How does a small protein grip a surface that is greasy in the middle and charged at the edges? Our target, a GAF and ANTAR domain-containing protein from Mumia, presents helices lined with nonpolar side chains, with arginines on one flank and acidic groups on the other. A binder must cover that surface without stranding charges away from water.

The target sequence: MPRRQDPDDWFAELARSLRDQGDETDTLDQALKLAVETIEGCDDAAISLIRRGGRIETINSTGPRAREADHLQYKIGTGPCLDTIHDHETTLVRDLSQEDRWPRWSEQVNRDLGFGSVLCFQLFTTADDYGALNLYADKVDAFDDSDQVVGAAMAAHIAVAVDSSRQIDQLGRSVRTRTVIGQAMGIVMERYDLDATRAFRFLQRVSSITNTRLLAVSEHIVATRQIPQPDNT

Our starting minibinder, 78 residues long: SDIKILISVIFQEIAEIFFSDAGSPEGQEKLKEAMEEYIKLVKEISPELGEKAKEAAEKLLKDGDVKGFIKVFKEVQR

Structure prediction before any mutation:
Amino acid sequence: MPRRQDPDDWFAELARSLRDQGDETDTLDQALKLAVETIEGCDDAAISLIRRGGRIETINSTGPRAREADHLQYKIGTGPCLDTIHDHETTLVRDLSQEDRWPRWSEQVNRDLGFGSVLCFQLFTTADDYGALNLYADKVDAFDDSDQVVGAAMAAHIAVAVDSSRQIDQLGRSVRTRTVIGQAMGIVMERYDLDATRAFRFLQRVSSITNTRLLAVSEHIVATRQIPQPDNT
Amino acid sequence: SDIKILISVIFQEIAEIFFSDAGSPEGQEKLKEAMEEYIKLVKEISPELGEKAKEAAEKLLKDGDVKGFIKVFKEVQR
């Protein structure tokens, strides 16, 4: 069993475990290749581990631009992975040249690396680290809702492969946050006749398509008994 | 709409099974069950889309046509 008290050793042990499970069927490389092949707008992709203190270590990438875009967050001190840890399952930047949430990071990624849009998925969280799958596109607005679902499925597969030892903290959340999400899940479970797993995925999909924090989606459902709609509603 | 969100939940489930467990008998059974549910929901949008979804599901199971299956899902979500 890997030791739980040494995050640097934990990462090294995980990387060895993935390599031992199959060089010719490397899940992470296969997932990244599939993402670029099936998501027509996706030009480059990376899987990164974000450590305590904001250090970003790219585990796999399809090219150097995605790796550099991920690392720029650390160099600049802000960005979607650093600023949305535990807040979002999915983050979409439709136009990096017009992005106000992370203006320094987005300007450099657009200007220096040539990307127009990015779609980011949270893979997993622990007490000290989390993993991200980031899809980059040269074109503005390259990722539609179906690309988010396909990417989410790939992210879920990657998350299981990366955290093969255990699902240490899939939610990574306080008691209050878990309670509110559980309440929203109960409403969705009853309304749509879903089990708990599908209800949670329903909330994740709503969070993704509305580009809204999972907690905020859950609070809205609990307060209004209505599913939030995308902005154009 | 709510139906499109439900379809995407089942589609994500199908994709996850396909990537991780499609080669096992248990994975094949889970995949078949999820496919039937997916097709049923797509038929609620339109019978025409339901037939396309069924054809795409059959090709995915028979030939591993992941791209074709995703293409039909994109059409359903429009």

Every structure and binding verdict here comes from computation, not experiment. We compare each mutant with the incumbent, the best design so far, and all changes are in the binder.

## Mutant 1

We begin with Glu16Leu/Lys67Val/Gln77Met. Glu16 touches target Ala156 and pairs with Arg201, Lys67 rests on target Glu37, and Gln77 has no regular partner. The predicted outcome is essentially unchanged affinity, so we keep the starting design.

Leu16 now lies against target Ala156 and His157, Val67 against target Glu37 and Thr38, and Met77 against target Ser146. The added packing may merely repay the lost salt bridge.

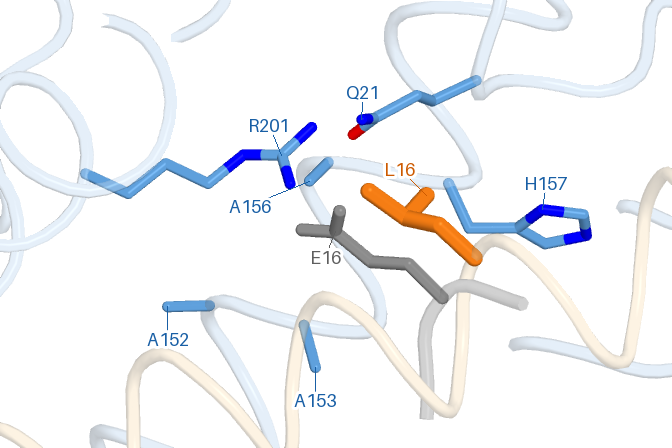
Glu16Leu near target Ala156, His157 and Arg201, with the old side chain gray, the new one orange and target residues blue. The close-ups each come from a single predicted structure, whose polar contacts are dashed; the discussion ignores those that don't recur across predictions.

## Mutant 2

Next is Phe19Leu/Asp63Glu. Phe19 sits against target Leu34, Met154 and His157, while Asp63 makes no lasting contact. Make these changes and predicted binding goes up, giving us a new incumbent.

Leu19 keeps target Met154 and His157, and Glu63 remains unengaged. The smaller leucine may fit more comfortably, though we cannot separate the two changes.

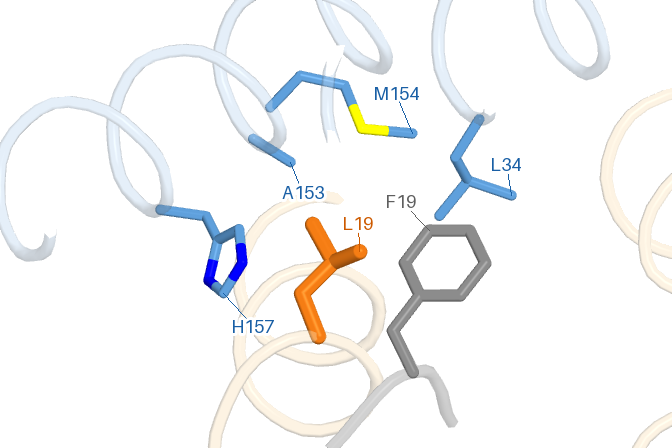
Phe19Leu beside target Leu34, Met154 and His157.

## Mutant 3

Now take Leu19Phe/Lys67Val. Leu19 meets target Met154 and His157, and Lys67 only grazes target Glu37. Modelled with the target, this mutant seems a weaker binder, and we leave it.

It has no dependable pose to inspect. A preference for leucine at position 19 would fit, but the valine arrives with it.

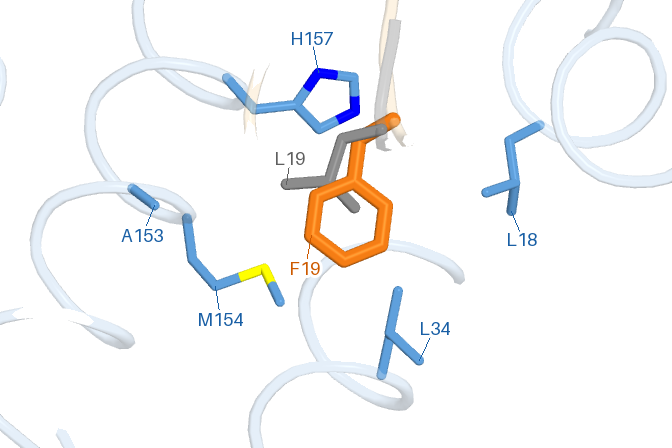
Leu19Phe beside target Leu34, Met154 and His157.

## Mutant 4

Ala15Ile/Ser20His enlarges two residues that just brush target Ala153 and His157, respectively. Our model estimates that binding hardly changes, so the incumbent stays.

Ile15 settles on target Ala153 and His20 reaches target Val160, but binder Lys74 loses a salt bridge to target Asp144. These effects may cancel.

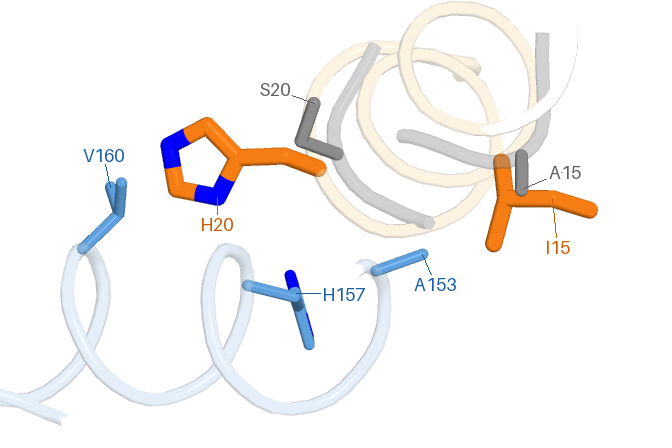
Ser20His and Ala15Ile near target Ala153, His157 and Val160.

## Mutant 5

Consider Ala15Ile/Glu16Leu/Lys67Val. Ala15 skims target Ala153, Lys67 skims target Glu37, and Glu16 touches target Ala153 and Ala156 while pairing with Arg201. This mutant is predicted to bind more strongly than the incumbent, and replaces it.

The binder shifts. Ile15 covers target Ala153, Leu16 target Ala156 and His157, and Val67 target Glu37 and Thr38, while binder Leu19 and Val66 reach target Leu34. Each change has already appeared in a neutral mutant, so the benefit of this nonpolar packing probably depends on the combination and its background.

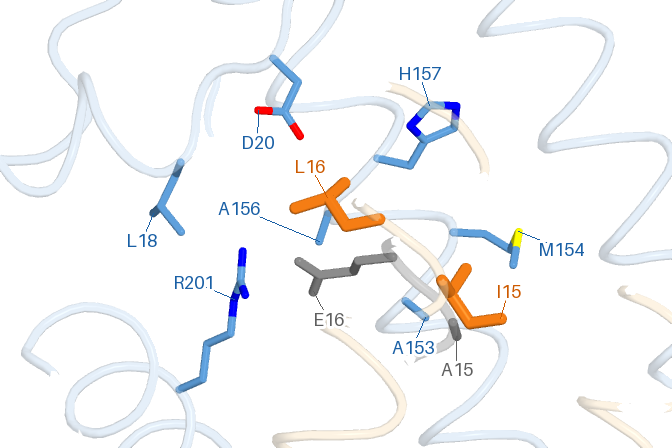
Glu16Leu and Ala15Ile near target Ala153, Ala156, His157 and Arg201.

## Mutant 6

We turn to Glu13His/Leu16Val/Phe73Asn. Glu13 pairs with target Arg198, Leu16 covers target Ala156 and His157, and Phe73 covers target Val149 and Val150. The prediction is a large loss of affinity.

No reliable pose emerges. Removing a charge and cutting back two hydrophobic contacts together probably leaves too little grip.

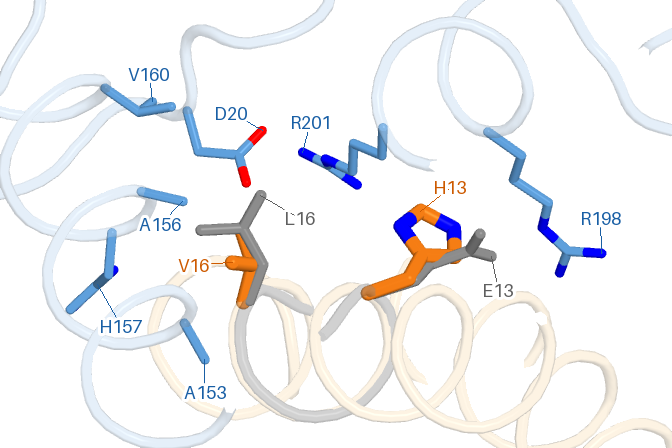
Leu16Val and Glu13His, overlaid on the incumbent's pose, near target Ala156, His157 and Arg198.

## Mutant 7

In Ser8Asp/Glu37Arg, the outgoing serine touches target Val149, and the binder's own Glu37 pairs with target Arg198. With these changes, expected binding goes down.

Asp8 pairs with target Arg205. Arg37 hydrogen-bonds to the backbone of target Tyr192 and Asp193, but brings positive charge close to target Arg198. The pose moves, and binder Phe11 and Ile15 lose their packing. Repulsion, the pull of the new bonds, or both could be responsible.

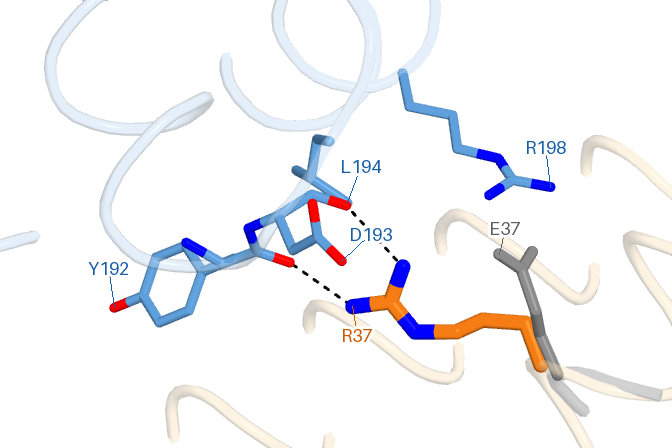
Glu37Arg near target Tyr192, Asp193 and Arg198.

## Mutant 8

Next comes Leu19Lys/Ile70Lys/Phe73Leu. Leu19 contacts target Leu34, Met154 and His157, Ile70 target Thr38 and Val150, and Phe73 target Val149 and Val150. In the model, this appears a far weaker binder.

Its placement is uncertain, but the cost of burying lysines against a nonpolar surface is a likely cause.

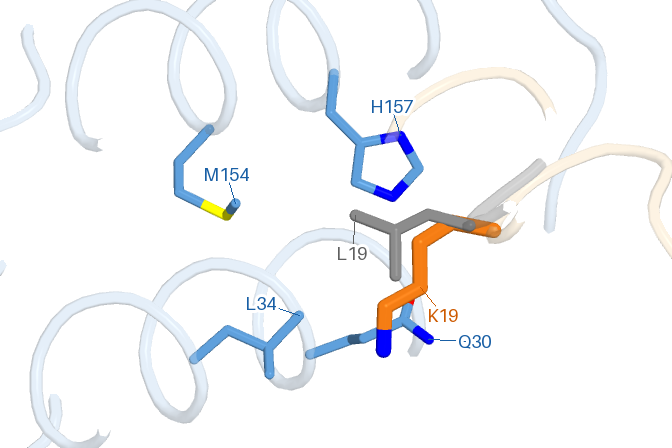
Leu19Lys, overlaid on the incumbent's pose, near target Leu34, Met154 and His157.

## Mutant 9

Ile70Glu/Phe73Asp puts acids in place of the residues covering target Thr38, Val149 and Val150. Our model estimates sharply diminished binding.

Again there is no trustworthy pose. Taken with the previous mutant, this suggests that the patch dislikes charge of either sign.

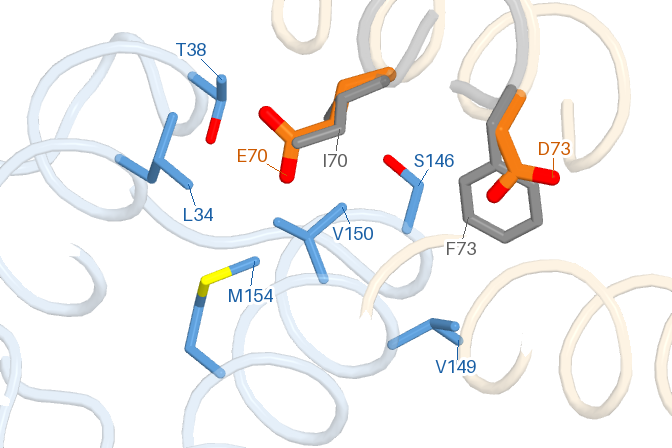
Phe73Asp and Ile70Glu, overlaid on the incumbent's pose, near target Thr38, Val149 and Val150.

## Mutant 10

Gln77Met alters a residue that by now touches target Ser146. Against the incumbent, it is a stronger predicted binder, and we carry it forward.

Met77 touches the same serine, so the contacts do not explain the gain. Methionine may simply shed water more cheaply than an amide.

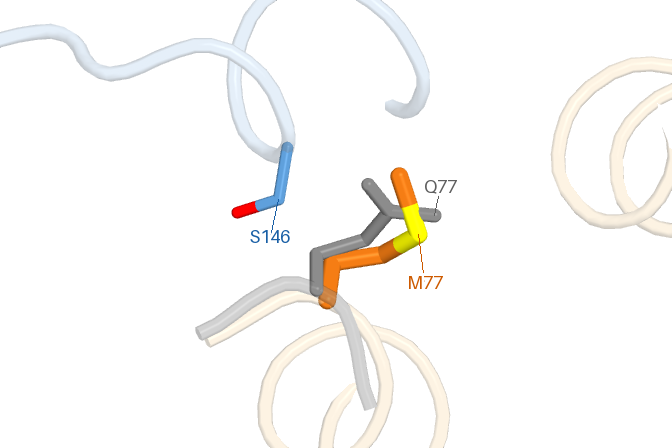
Gln77Met beside target Ser146.

## Mutant 11

Now we try Glu13Asp/Ser20His. Glu13 pairs with target Arg198, and Ser20 hydrogen-bonds to target His157. The predicted outcome is a gain of affinity, and both changes stay.

Asp13 preserves the salt bridge. His20 keeps the hydrogen bond and adds packing against target His157 and Val160, and binder Gln12 gains a hydrogen bond to the backbone of target Val149. These additions plausibly help, but His20 also featured in a neutral mutant, and neither change is tested alone.

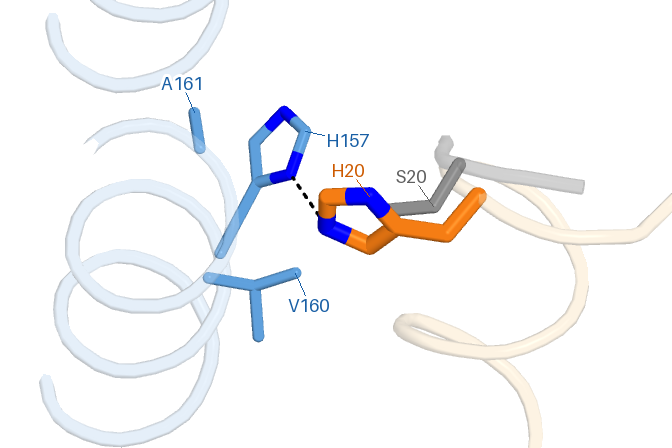
Ser20His near target His157, Val160 and Ala161.

## Mutant 12

Gln12Arg replaces the glutamine that leans on target Val149 and bonds to its backbone. Make this change and computed binding falls.

Arg12 lies against target Ala153 and Arg201. Trading a hydrogen bond for neighbouring positive charges is the likely penalty.

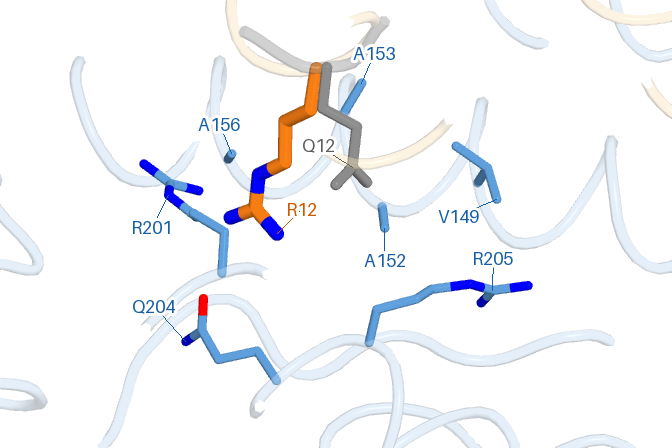
Gln12Arg near target Val149, Ala153 and Arg201.

## Mutant 13

Take Ile5Tyr/Leu19Thr. Ile5 nestles against target Phe202, Arg205 and Ile209, and Leu19 against target His157. The modelled mutant looks much weaker as a binder.

Yet Tyr5 adds target Val206, Ile227 and a backbone hydrogen bond to Pro228, and Thr19 still touches target His157. The contacts leave the loss unexplained. Tyrosine may be too bulky, or threonine too small and polar.

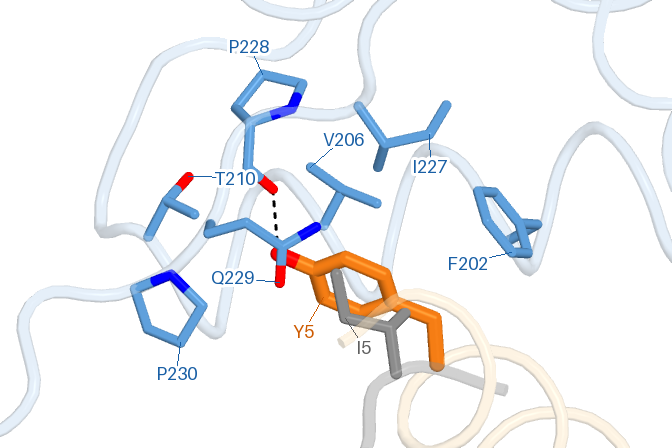
Ile5Tyr near target Phe202, Val206, Ile227 and Pro228.

## Mutant 14

Val9Gln changes a residue tucked among target Arg198, Arg201 and Phe202. Our model estimates that it reduces binding.

Gln9 finds no stable partner and the pose shifts, parting binder Asp2 from target Tyr192 and binder Ile5 from target Phe202. This spot apparently suits a compact, nonpolar side chain.

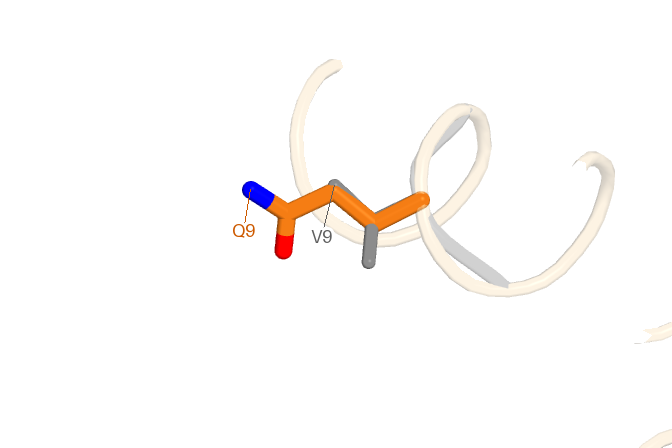
Val9Gln, with the incumbent overlaid on the new pose and no target residue near enough to draw.

## Mutant 15

In Gln12Glu/Val67Lys, the outgoing glutamine bonds to the backbone of target Val149, and the valine rests on target Glu37 and Thr38. Relative to the incumbent, this is predicted to be a far weaker binder.

That is despite salt bridges from Glu12 to target Arg201 and Arg205, and from Lys67 to target Glu37. They may not repay the cost of desolvation, the lost hydrogen bond, and the separation of binder Ile5 and Ser8 from target Arg205.

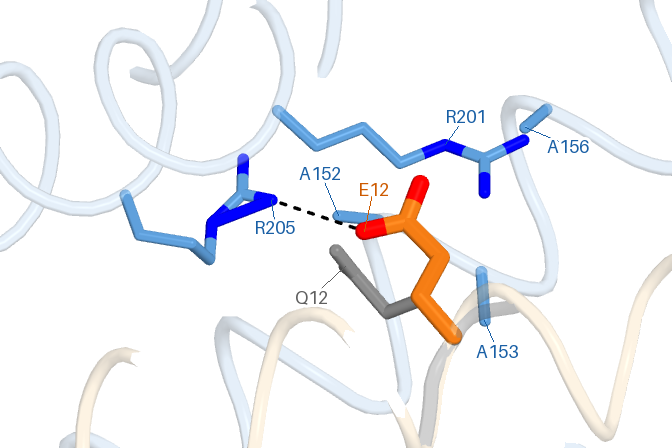
Gln12Glu near target Ala153, Arg201 and Arg205, with the incumbent overlaid on the new pose.

## Mutant 16

Met35Leu alters a second-helix residue with no persistent target contact. The prediction is no real change in affinity, and the incumbent stands.

Leu35 is equally uninvolved, which probably explains the result.

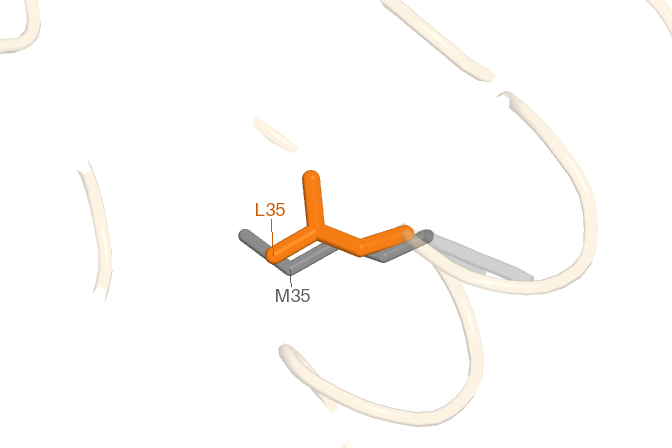
Met35Leu, with no target residue near enough to draw.

## Mutant 17

Glu37Trp replaces the binder glutamate paired with target Arg198. Make this change and predicted binding stays about level, so we keep the glutamate.

Trp37 lies against target Leu194 and Arg198, and binder Ile10 regains contact with that arginine. Packing seems to stand in for the salt bridge.

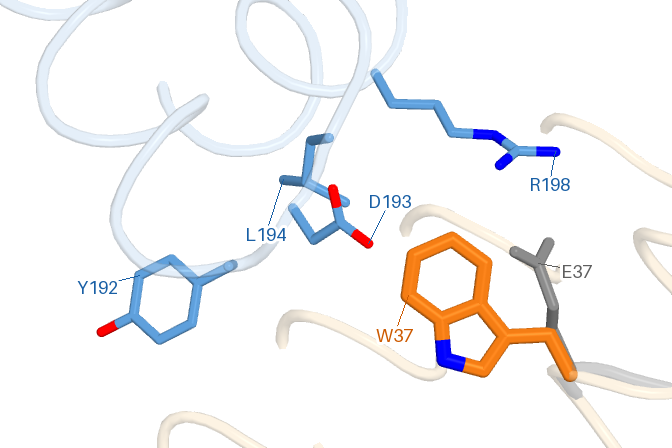
Glu37Trp near target Leu194 and Arg198.

## What this target wants

The best design is mutant 11, carrying Glu13Asp/Ala15Ile/Glu16Leu/Phe19Leu/Ser20His/Asp63Glu/Lys67Val/Gln77Met. It is predicted to bind far better than the start.

Its sequence: SDIKILISVIFQDIILIFLHDAGSPEGQEKLKEAMEEYIKLVKEISPELGEKAKEAAEKLLKEGDVVGFIKVFKEVMR

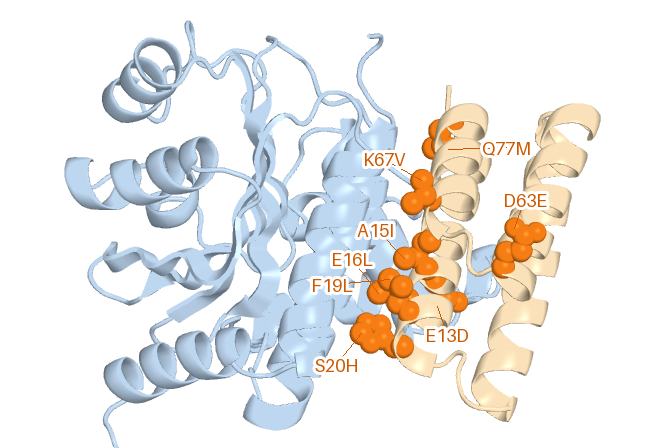
The final complex, target pale blue and binder pale orange, with side chains that differ from the start as orange spheres.

The predictions favor a largely nonpolar face built from the binder's first and fourth helices. On the first, Ile5, Leu6 and a compact Val9 gather around target Phe202, Phe11 covers target Val149 and Val150, and Leu16, Leu19 and His20 surround target His157. On the fourth, Val67, Ile70, Phe73 and Met77 span target Thr38, Val150, Val149 and Ser146. Many of these preferences rest on grouped changes, and Leu6 and Phe11 on contacts alone.

Among polar residues, the predictions favor a neutral Gln12 bonding to the target's backbone and an acid at binder position 13 facing target Arg198, while position 37 accepts glutamate or tryptophan. They argue against positive charge beside the target's arginines, and against charged or polar replacements in the hydrophobic face, even when these offer a new salt bridge.